# Minibinder variants against the PPPDE domain of At4g17486

Target, the PPPDE domain of the Arabidopsis thaliana DeSI-like protein At4g17486: TPVYLNVYDLTPVNNYLYWFGIGIFHSGIEAHNLEYCYGAHEYPTSGVYEVEPRNCPGFIFRRSVLLGTTSMSRSDFRSYMEKLSRKYHGDTYHLIAKNCNHFTEEVCLQLTGKPIPGWINRLARVGSFCNCLLPESI

Starting design, a 74-residue minibinder: NIYDKMIAIIEKKILKQAKKLGKNIDRLKRAGGDKKLRKETIIEILTVFRNILKLAFKLMRVIQKKYAGKIRHL

Predicted starting complex, target first:
């Protein structure tokens, strides 16, 4: 069964940001005609949710990337995601340290041994370097 | 609605920061070997990236609040 990474823009402003090699992206993992995403909320419960593939509410679909295949059934894949979701609570969401693209990257690494395309979470990595280098008062 | 208004405001702020990024990149190109100007410009560029990140987090949260009723967590 194919496993896809579905990538979304948060905002049309990405068209301008692209010129600088950055963008604000969301991504989800599609398998068995379901898409799994990670998002923030205020509670110490799962931040992982299901949506219709390529139709995550509030985001602008950009493209799908084939990651590979899985031998897991639909129910086995759901159980895998439920287990993984224990590490991805809504209240632990962090744009730099633990965002939706870190969730999809962990899945991609576990299923294929490869990371997701680097441009998807580039802004978070740049932000990590910025936090290390900037004077706190600035 | 209120969320759409908030989203528009945040998007305008992100665009303003992106324009600042362009100006600072041009300044860096013009700095040549001036070490003080280069350091100051790099710091401003990093500050703009951090501001964009803060705005992106805010935008994500507003979007999720707008669509909270359309999702169910595992």
């Amino acid at each position: 069964t194919p496993v896809y990474l579905n990538v979304y823009d948060l905002t049309p402003v990405n068209n301008y940001l692209y010129w600088f090699g950055i963008g604000i992206f969301h991504s989800g993992i599609e398998a068995h005609n379901l898409e799994y995403c990670y998002g923030a909320h205020e509670y110490p419960t799962s931040g992982v949710y299901e949506v219709e593939p390529r139709n995550c509410p509030g985001f602008i679909f950009r493209r799908s990337v084939l990651l590979g295949t899985t031998s897991m059934s639909r129910s086995d894949f759901r159980s895998y995601m439920e287990k993984l979701s224990r590490k991805y609570h809504g209240d632990t969401y962090h744009l730099i340290a633990k965002n939706c693209n870190h969730f999809t990257e962990e899945v991609c690494l576990q299923l294929t041994g490869k990371p997701i395309p680097g441009w998807i979470n580039r802004l978070a990595r740049v932000g990590s370097f910025c936090n290390c280098l900037l004077p706190e008062s600035i | 609605n209120i969320y759409d208004k908030m989203i528009a405001i945040i998007e305008k702020k992100i665009l303003k920061q992106a324009k600042k990024l362009g100006k600072n990149i041009d300044r860096l190109k013009r700095a040549g070997g001036d070490k003080k100007l280069r350091k100051e410009t790099i710091i401003e560029i990093l500050t703009v990236f951090r501001n964009i990140l803060k705005l992106a987090f805010k935008l994500m949260r507003v979007i999720q609040k707008k669509y909270a009723g359309k999702i169910r967590h595992l």

The site is long and largely hydrophobic. The binder's first helix lies against target Val13, Tyr16, Leu17 and Phe20. Its second runs from target Leu133 and Val126 past Leu95 to Phe59, and its tail pairs with the target strand at Val48.

All structures and changes in binding here are computational predictions, with no laboratory measurement behind them. Each mutant is built from and compared with the best version so far, called the working design.

## Isoleucine 43 to glycine

If tested, the Gly43 mutant should come out level with the starting design, which is kept. Binder Ile43 has no stable partner on the target, so removing its side chain probably costs the interface little.

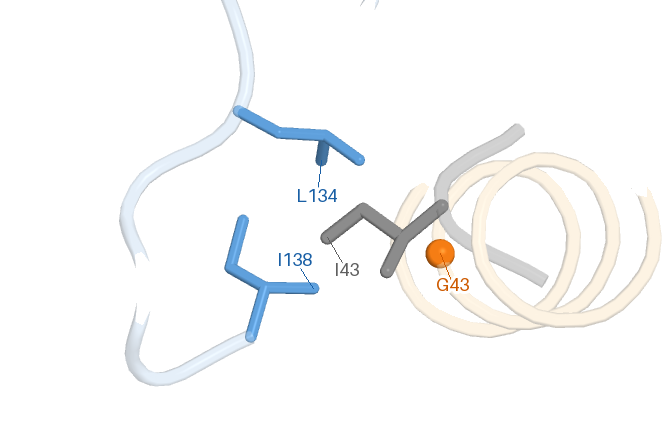
Isoleucine 43 to glycine, with the old residue gray, the new one orange, and target Leu134 and Ile138 blue. Dashes in these pictures mark polar contacts in a single prediction; the description keeps to bonds found in a majority of the models.

## Leucine 53 to valine and glutamine 64 to methionine

With Val53 and Met64, the predicted grip is slightly tighter, and this mutant becomes the working design. Binder Leu53 rests on target Leu123, while valine also meets Leu95 and Ile96. Binder Gln64 only grazes the target, whereas methionine settles against its Gly39, Tyr49 and Phe59. A flexible nonpolar chain plausibly suits those aromatic rings, but either replacement could be responsible.

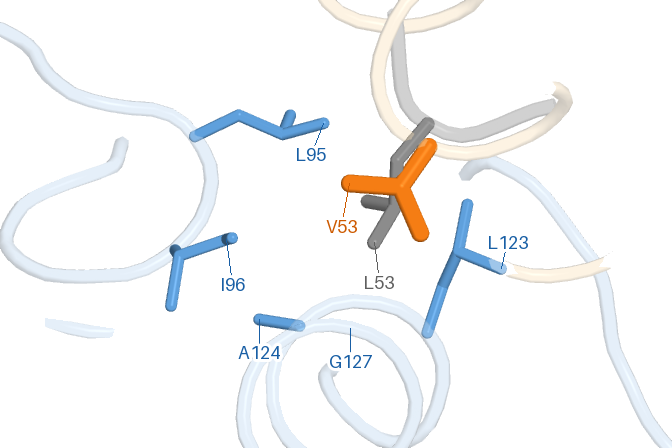
Leucine 53 to valine, with target Leu95, Ile96 and Leu123.

## Leucine 46 to methionine

With Met46 in place, the modelled binder appears to match the working design, so leucine stays. Methionine keeps leucine's contacts with target Cys130, Leu133 and Leu134 but misses Phe129. This patch seems to accept either hydrophobic shape.

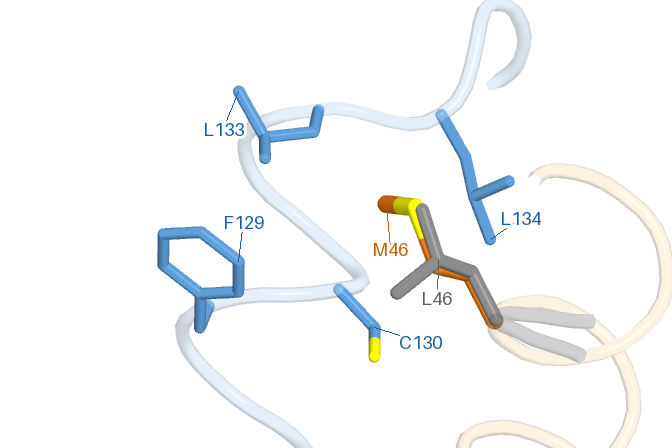
Leucine 46 to methionine, with target Phe129, Cys130, Leu133 and Leu134.

## Isoleucine 14 to leucine and lysine 66 to glutamine

Leu14 with Gln66 leaves predicted affinity about the same, and neither is kept. Binder position 14 trades target Val13 and Leu17 for the similarly greasy Ile24. Position 66 has no lasting contact before or after.

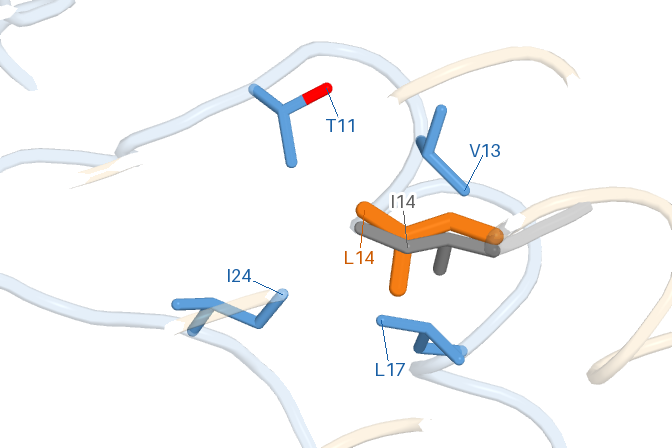
Isoleucine 14 to leucine, with target Val13, Leu17 and Ile24.

## Arginine 50 to isoleucine and isoleucine 63 to tyrosine

Once Ile50 and Tyr63 are introduced, the binder is expected to grip about as tightly as the working design, which stands. The binder shifts on the target, and position 50 moves from target Leu134 and Ile138 to Cys130, Cys132 and Leu133. Position 63 leaves target Gly58 and Phe59 to hydrogen-bond with the Leu10 backbone. Gains and losses may cancel.

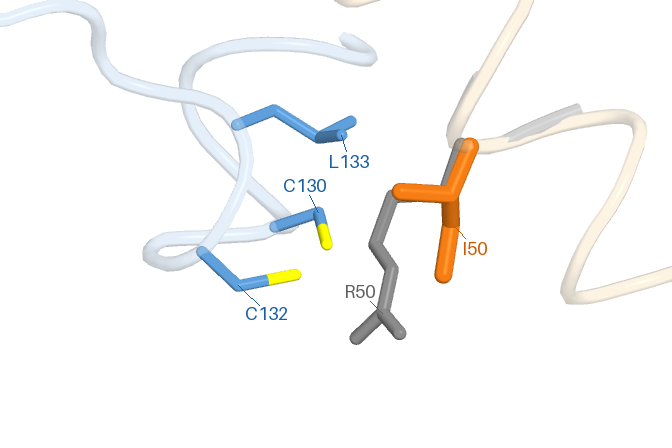
Arginine 50 to isoleucine, with the old binder laid onto the new pose beside target Cys130, Cys132 and Leu133.

## Histidine 73 to arginine

Arg73 appears inconsequential for predicted binding and is not adopted. Histidine lies against target His41, Ser46, Gly47 and Tyr49, while arginine retains only His41. The ring's broader contact may therefore be dispensable.

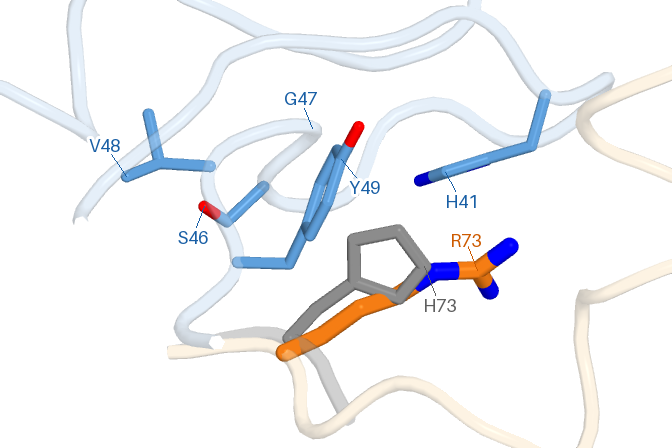
Histidine 73 to arginine, with target His41, Ser46, Gly47 and Tyr49.

## Valine 53 to isoleucine

The Ile53 mutant is predicted to come out even with the working design, so valine remains. Isoleucine keeps target Ile96 and Leu123 but loses Leu95. There seems to be room for its extra carbon, though no reward.

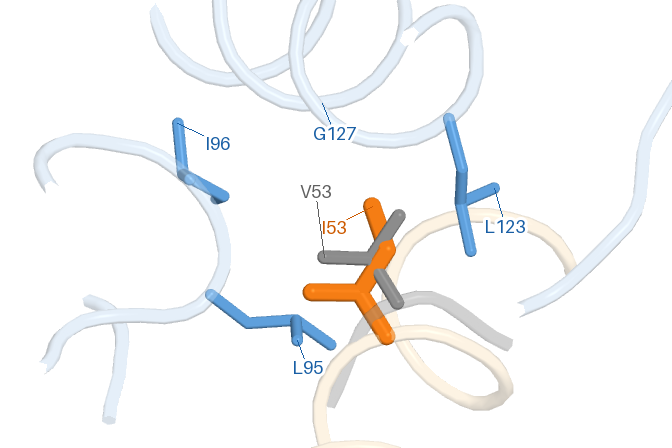
Valine 53 to isoleucine, with target Leu95, Ile96 and Leu123.

## Arginine 72 to valine

The Val72 mutant's computed grip is looser than before, and arginine stays. Both side chains merely brush target Tyr49 and Glu50, so local contacts do not explain the loss. Farther away, binder Phe57 loses touch with target Tyr93 and His94, which may indicate an indirect effect.

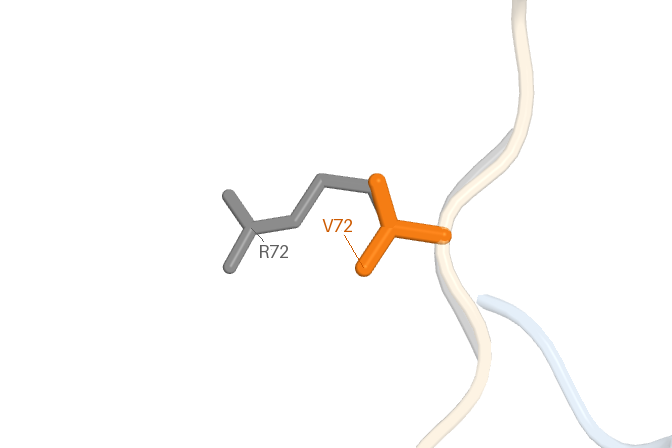
Arginine 72 to valine, with no target residue close enough to be drawn.

## Phenylalanine 49 to leucine

With Leu49 in place, the binder is predicted to outbind the working design, and the replacement is carried forward. Phenylalanine touches target Ile22, Val126 and Cys130, and leucine keeps Val126 and Cys130. No added contact accounts for the gain, though a smaller aliphatic side chain may sit more easily against this target helix.

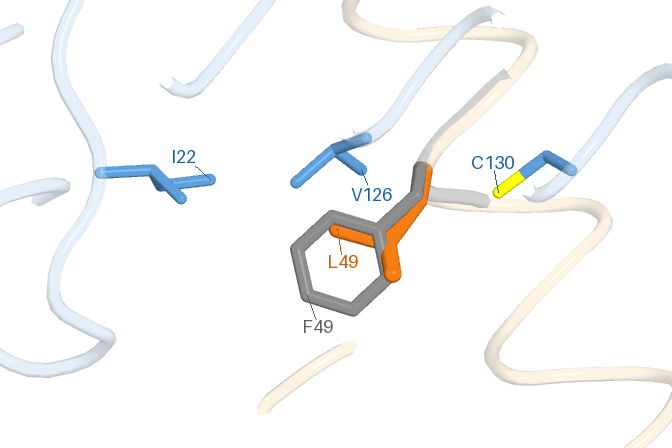
Phenylalanine 49 to leucine, with target Ile22, Val126 and Cys130.

## Leucine 46 to methionine, alongside Leu49

In this background, Met46 gives about equal predicted affinity and is set aside. It again holds target Cys130, Leu133 and Leu134 while giving up Phe129. A new salt bridge between binder Arg50 and target Glu136 brings no evident net benefit.

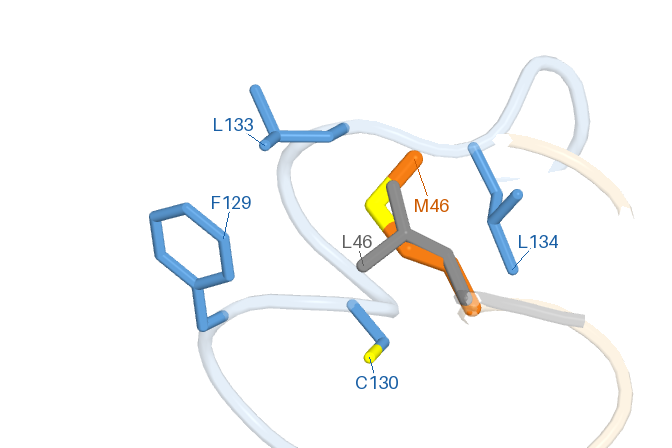
Leucine 46 to methionine, beside target Phe129, Cys130, Leu133 and Leu134.

## Phenylalanine 57 to aspartate

Once Asp57 is introduced, the binder is expected to grip more tightly, and this becomes the working design. Phenylalanine leans on target Tyr93, His94 and Leu95. Aspartate still touches Leu95 and now hydrogen-bonds to its backbone, while binder Arg61 gains a hydrogen bond to the backbone of target Tyr93.

A carboxylate can accept a hydrogen bond from a backbone NH that a phenyl ring would merely cover. This target loop thus seems to favor a polar partner, despite its hydrophobic leucine.

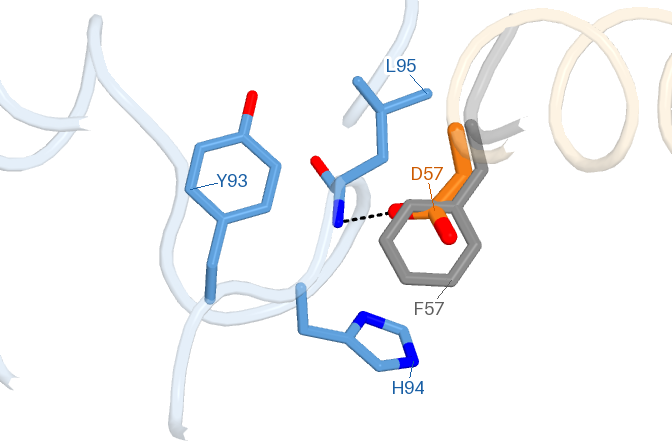
Phenylalanine 57 to aspartate, with target Tyr93, His94 and Leu95.

## Methionine 60 to tyrosine

Tyr60 appears neutral for modelled binding, so methionine is retained. Both side chains contact target Leu10, Phe59 and Tyr93. Tyrosine adds a hydrogen bond to the backbone of target Ala40, but binder Asp57 loses its own to target Leu95, possibly an even trade.

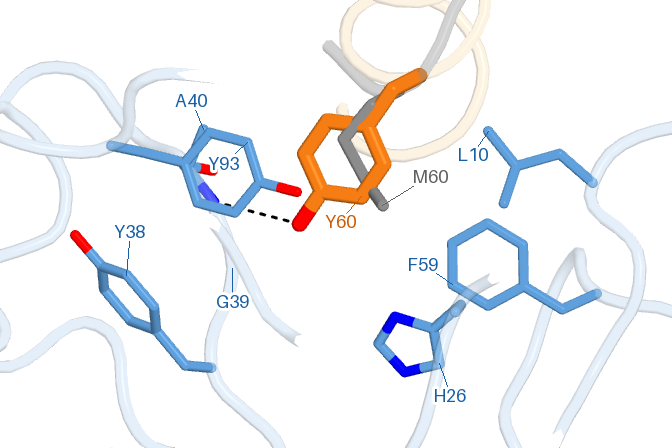
Methionine 60 to tyrosine, with target Leu10, Ala40, Phe59 and Tyr93.

## Valine 53 to leucine and aspartate 57 to valine

If tested, Leu53 with Val57 should fall far behind the working design, and neither is kept. Position 53 holds target Leu123 and picks up Ile138, but loses Leu95, Ile96 and Gly127. Binder Val57 cannot form aspartate's hydrogen bond, and binder Leu46 comes away from target Cys130, Leu133 and Leu134. Poorer packing and the lost bond may both contribute, but the replacements cannot be judged separately.

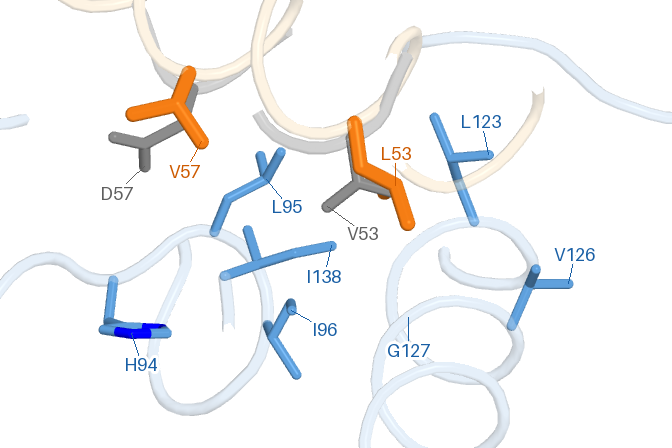
Valine 53 to leucine and aspartate 57 to valine, with target Leu95, Ile96, Leu123 and Ile138.

## Leucine 74 to arginine

The Arg74 mutant's predicted hold is slightly looser, so leucine stays. Leucine nestles among target Tyr36, Val48, Glu50, Arg78, Met81 and Glu82. Arginine preserves the backbone pairing with target Val48 and forms salt bridges with Glu50 and Glu82, but sheds most of the packing and approaches the target's positively charged Arg78. The salt bridges apparently do not quite repay those costs.

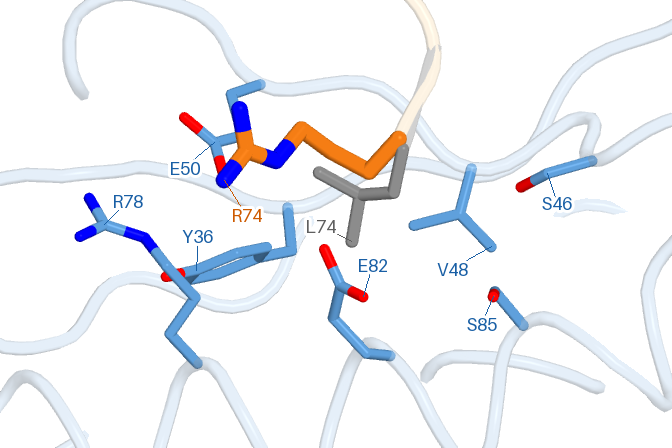
Leucine 74 to arginine, with target Tyr36, Val48, Glu50, Arg78 and Glu82.

## Isoleucine 52 to tryptophan and aspartate 57 to leucine

With Trp52 and Leu57 in place, the binder is predicted to underperform the working design by a wide margin, and both are dropped. Tryptophan presses on target Leu17 and Ile22, where isoleucine hardly reaches the surface. Leucine touches target Leu95 without hydrogen-bonding to it, and the binder's first helix loses contacts with target Val13 and Tyr16. Removing aspartate may matter, but so may tryptophan's bulk.

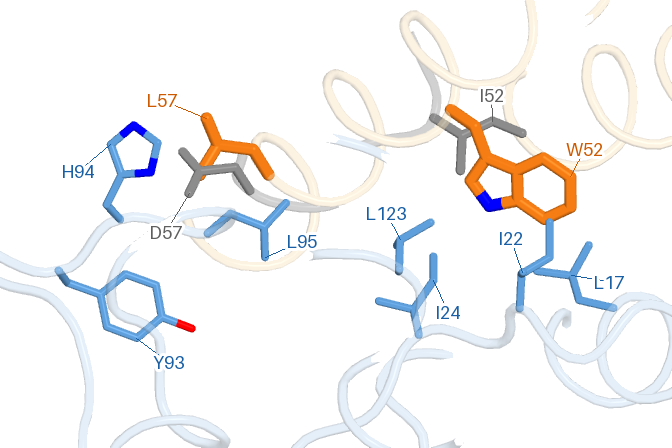
Isoleucine 52 to tryptophan and aspartate 57 to leucine, with target Leu17, Ile22 and Leu95.

## Lysine 65 to tyrosine

Tyr65 brings essentially no change in predicted affinity and is not carried forward. Lysine's salt bridge with target Glu42 becomes a hydrogen bond from tyrosine, suggesting that positive charge is optional here.

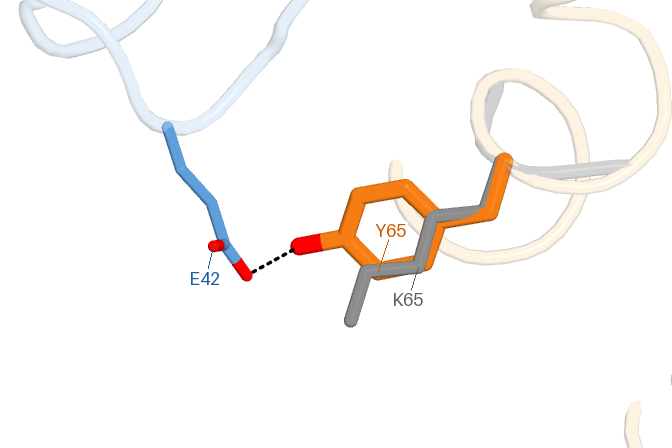
Lysine 65 to tyrosine, with target Glu42.

## Arginine 61 to threonine

With Thr61, the binder is expected to hold about as tightly as the working design, which is unchanged. The shorter threonine loses arginine's contact with target Ala40 and its hydrogen bond to target Tyr93. That bond is therefore unlikely to be the main reason binder Asp57 is favored.

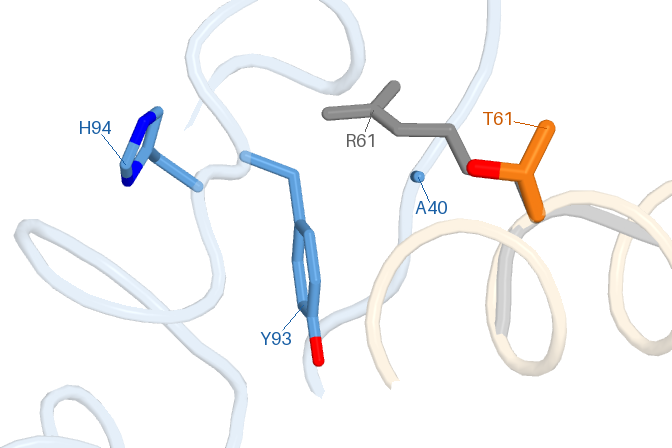
Arginine 61 to threonine, with target Ala40, Tyr93 and His94.

## Leucine 15 to tyrosine and lysine 65 to arginine

Tyr15 with Arg65 appears to make little difference to computed binding, and neither is adopted. Position 15 keeps target Tyr16 but loses Val13, while arginine only skims target Glu42. Lysine's salt bridge again looks expendable.

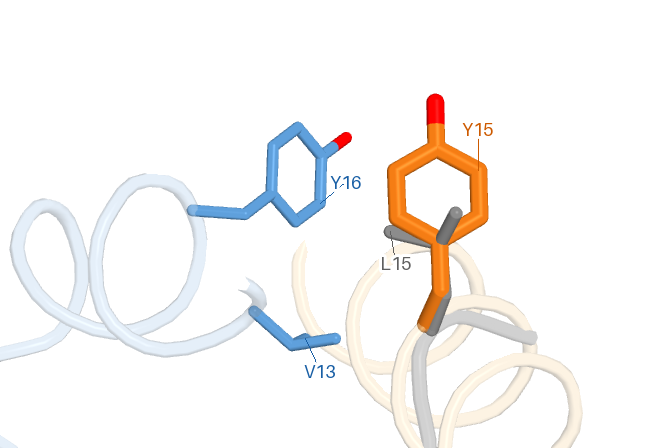
Leucine 15 to tyrosine, with target Val13 and Tyr16.

## Isoleucine 63 to lysine and histidine 73 to proline

If tested, Lys63 with Pro73 should finish level with the working design, which is kept. Lysine exchanges isoleucine's packing against target Gly58 and Phe59 for hydrogen bonds to the backbones of target Leu10 and Gly58. Proline gives up nearly all of histidine's contact. The effects may offset each other, or both may be small.

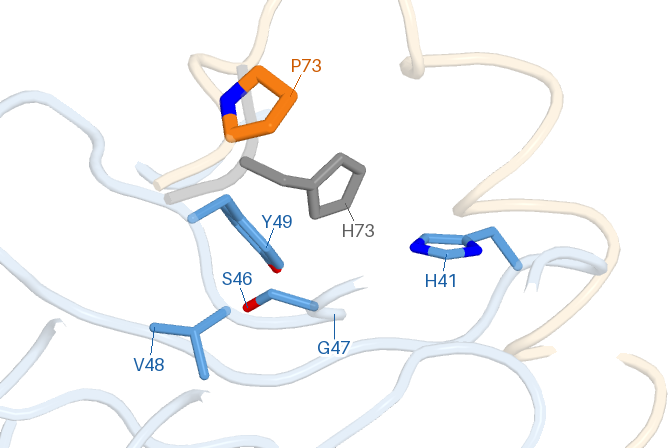
Histidine 73 to proline, with target His41, Ser46, Gly47, Val48 and Tyr49.

## The final design

The best design combines phenylalanine 49 to leucine, leucine 53 to valine, phenylalanine 57 to aspartate and glutamine 64 to methionine. It is predicted to bind far better than the start, and its interface is modelled with confidence.

Final sequence: NIYDKMIAIIEKKILKQAKKLGKNIDRLKRAGGDKKLRKETIIEILTVLRNIVKLADKLMRVIMKKYAGKIRHL

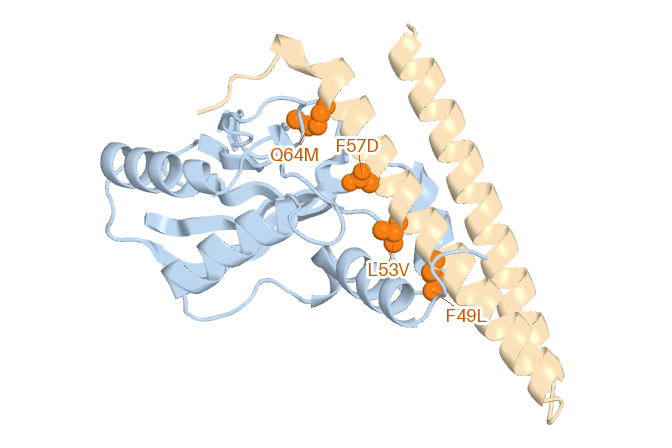
The final complex, with the target pale blue, the binder pale orange and the side chains that differ from the start as orange spheres.

## What this target wants from a binder

The predictions favor a second helix lined with medium-sized hydrophobic side chains. Leucine or methionine works at binder position 46, against target Cys130, Leu133 and Leu134. Leucine is preferred to phenylalanine at 49, and valine or isoleucine suits 53, beside target Ile96 and Leu123. Methionine or tyrosine at 60 and methionine at 64 cover target Phe59, although the support for 64 comes only from a paired replacement.

Within that face, binder position 57 favors aspartate, which can hydrogen-bond to the backbone of target Leu95. On the flanks, binder Ile14, Leu15, Leu21 and Ile25 cover the target helix from Val13 to Phe20, and binder Leu74 combines nonpolar packing with backbone pairing to target Val48. Binder positions 43, 61, 65 and 73 tolerate the alternatives tried.

The predictions argue against valine at binder position 72 and, mildly, arginine at 74. Above all, they disfavor hydrophobic residues at 57: phenylalanine trails aspartate directly, and valine and leucine each appear in a double mutant with a large predicted loss.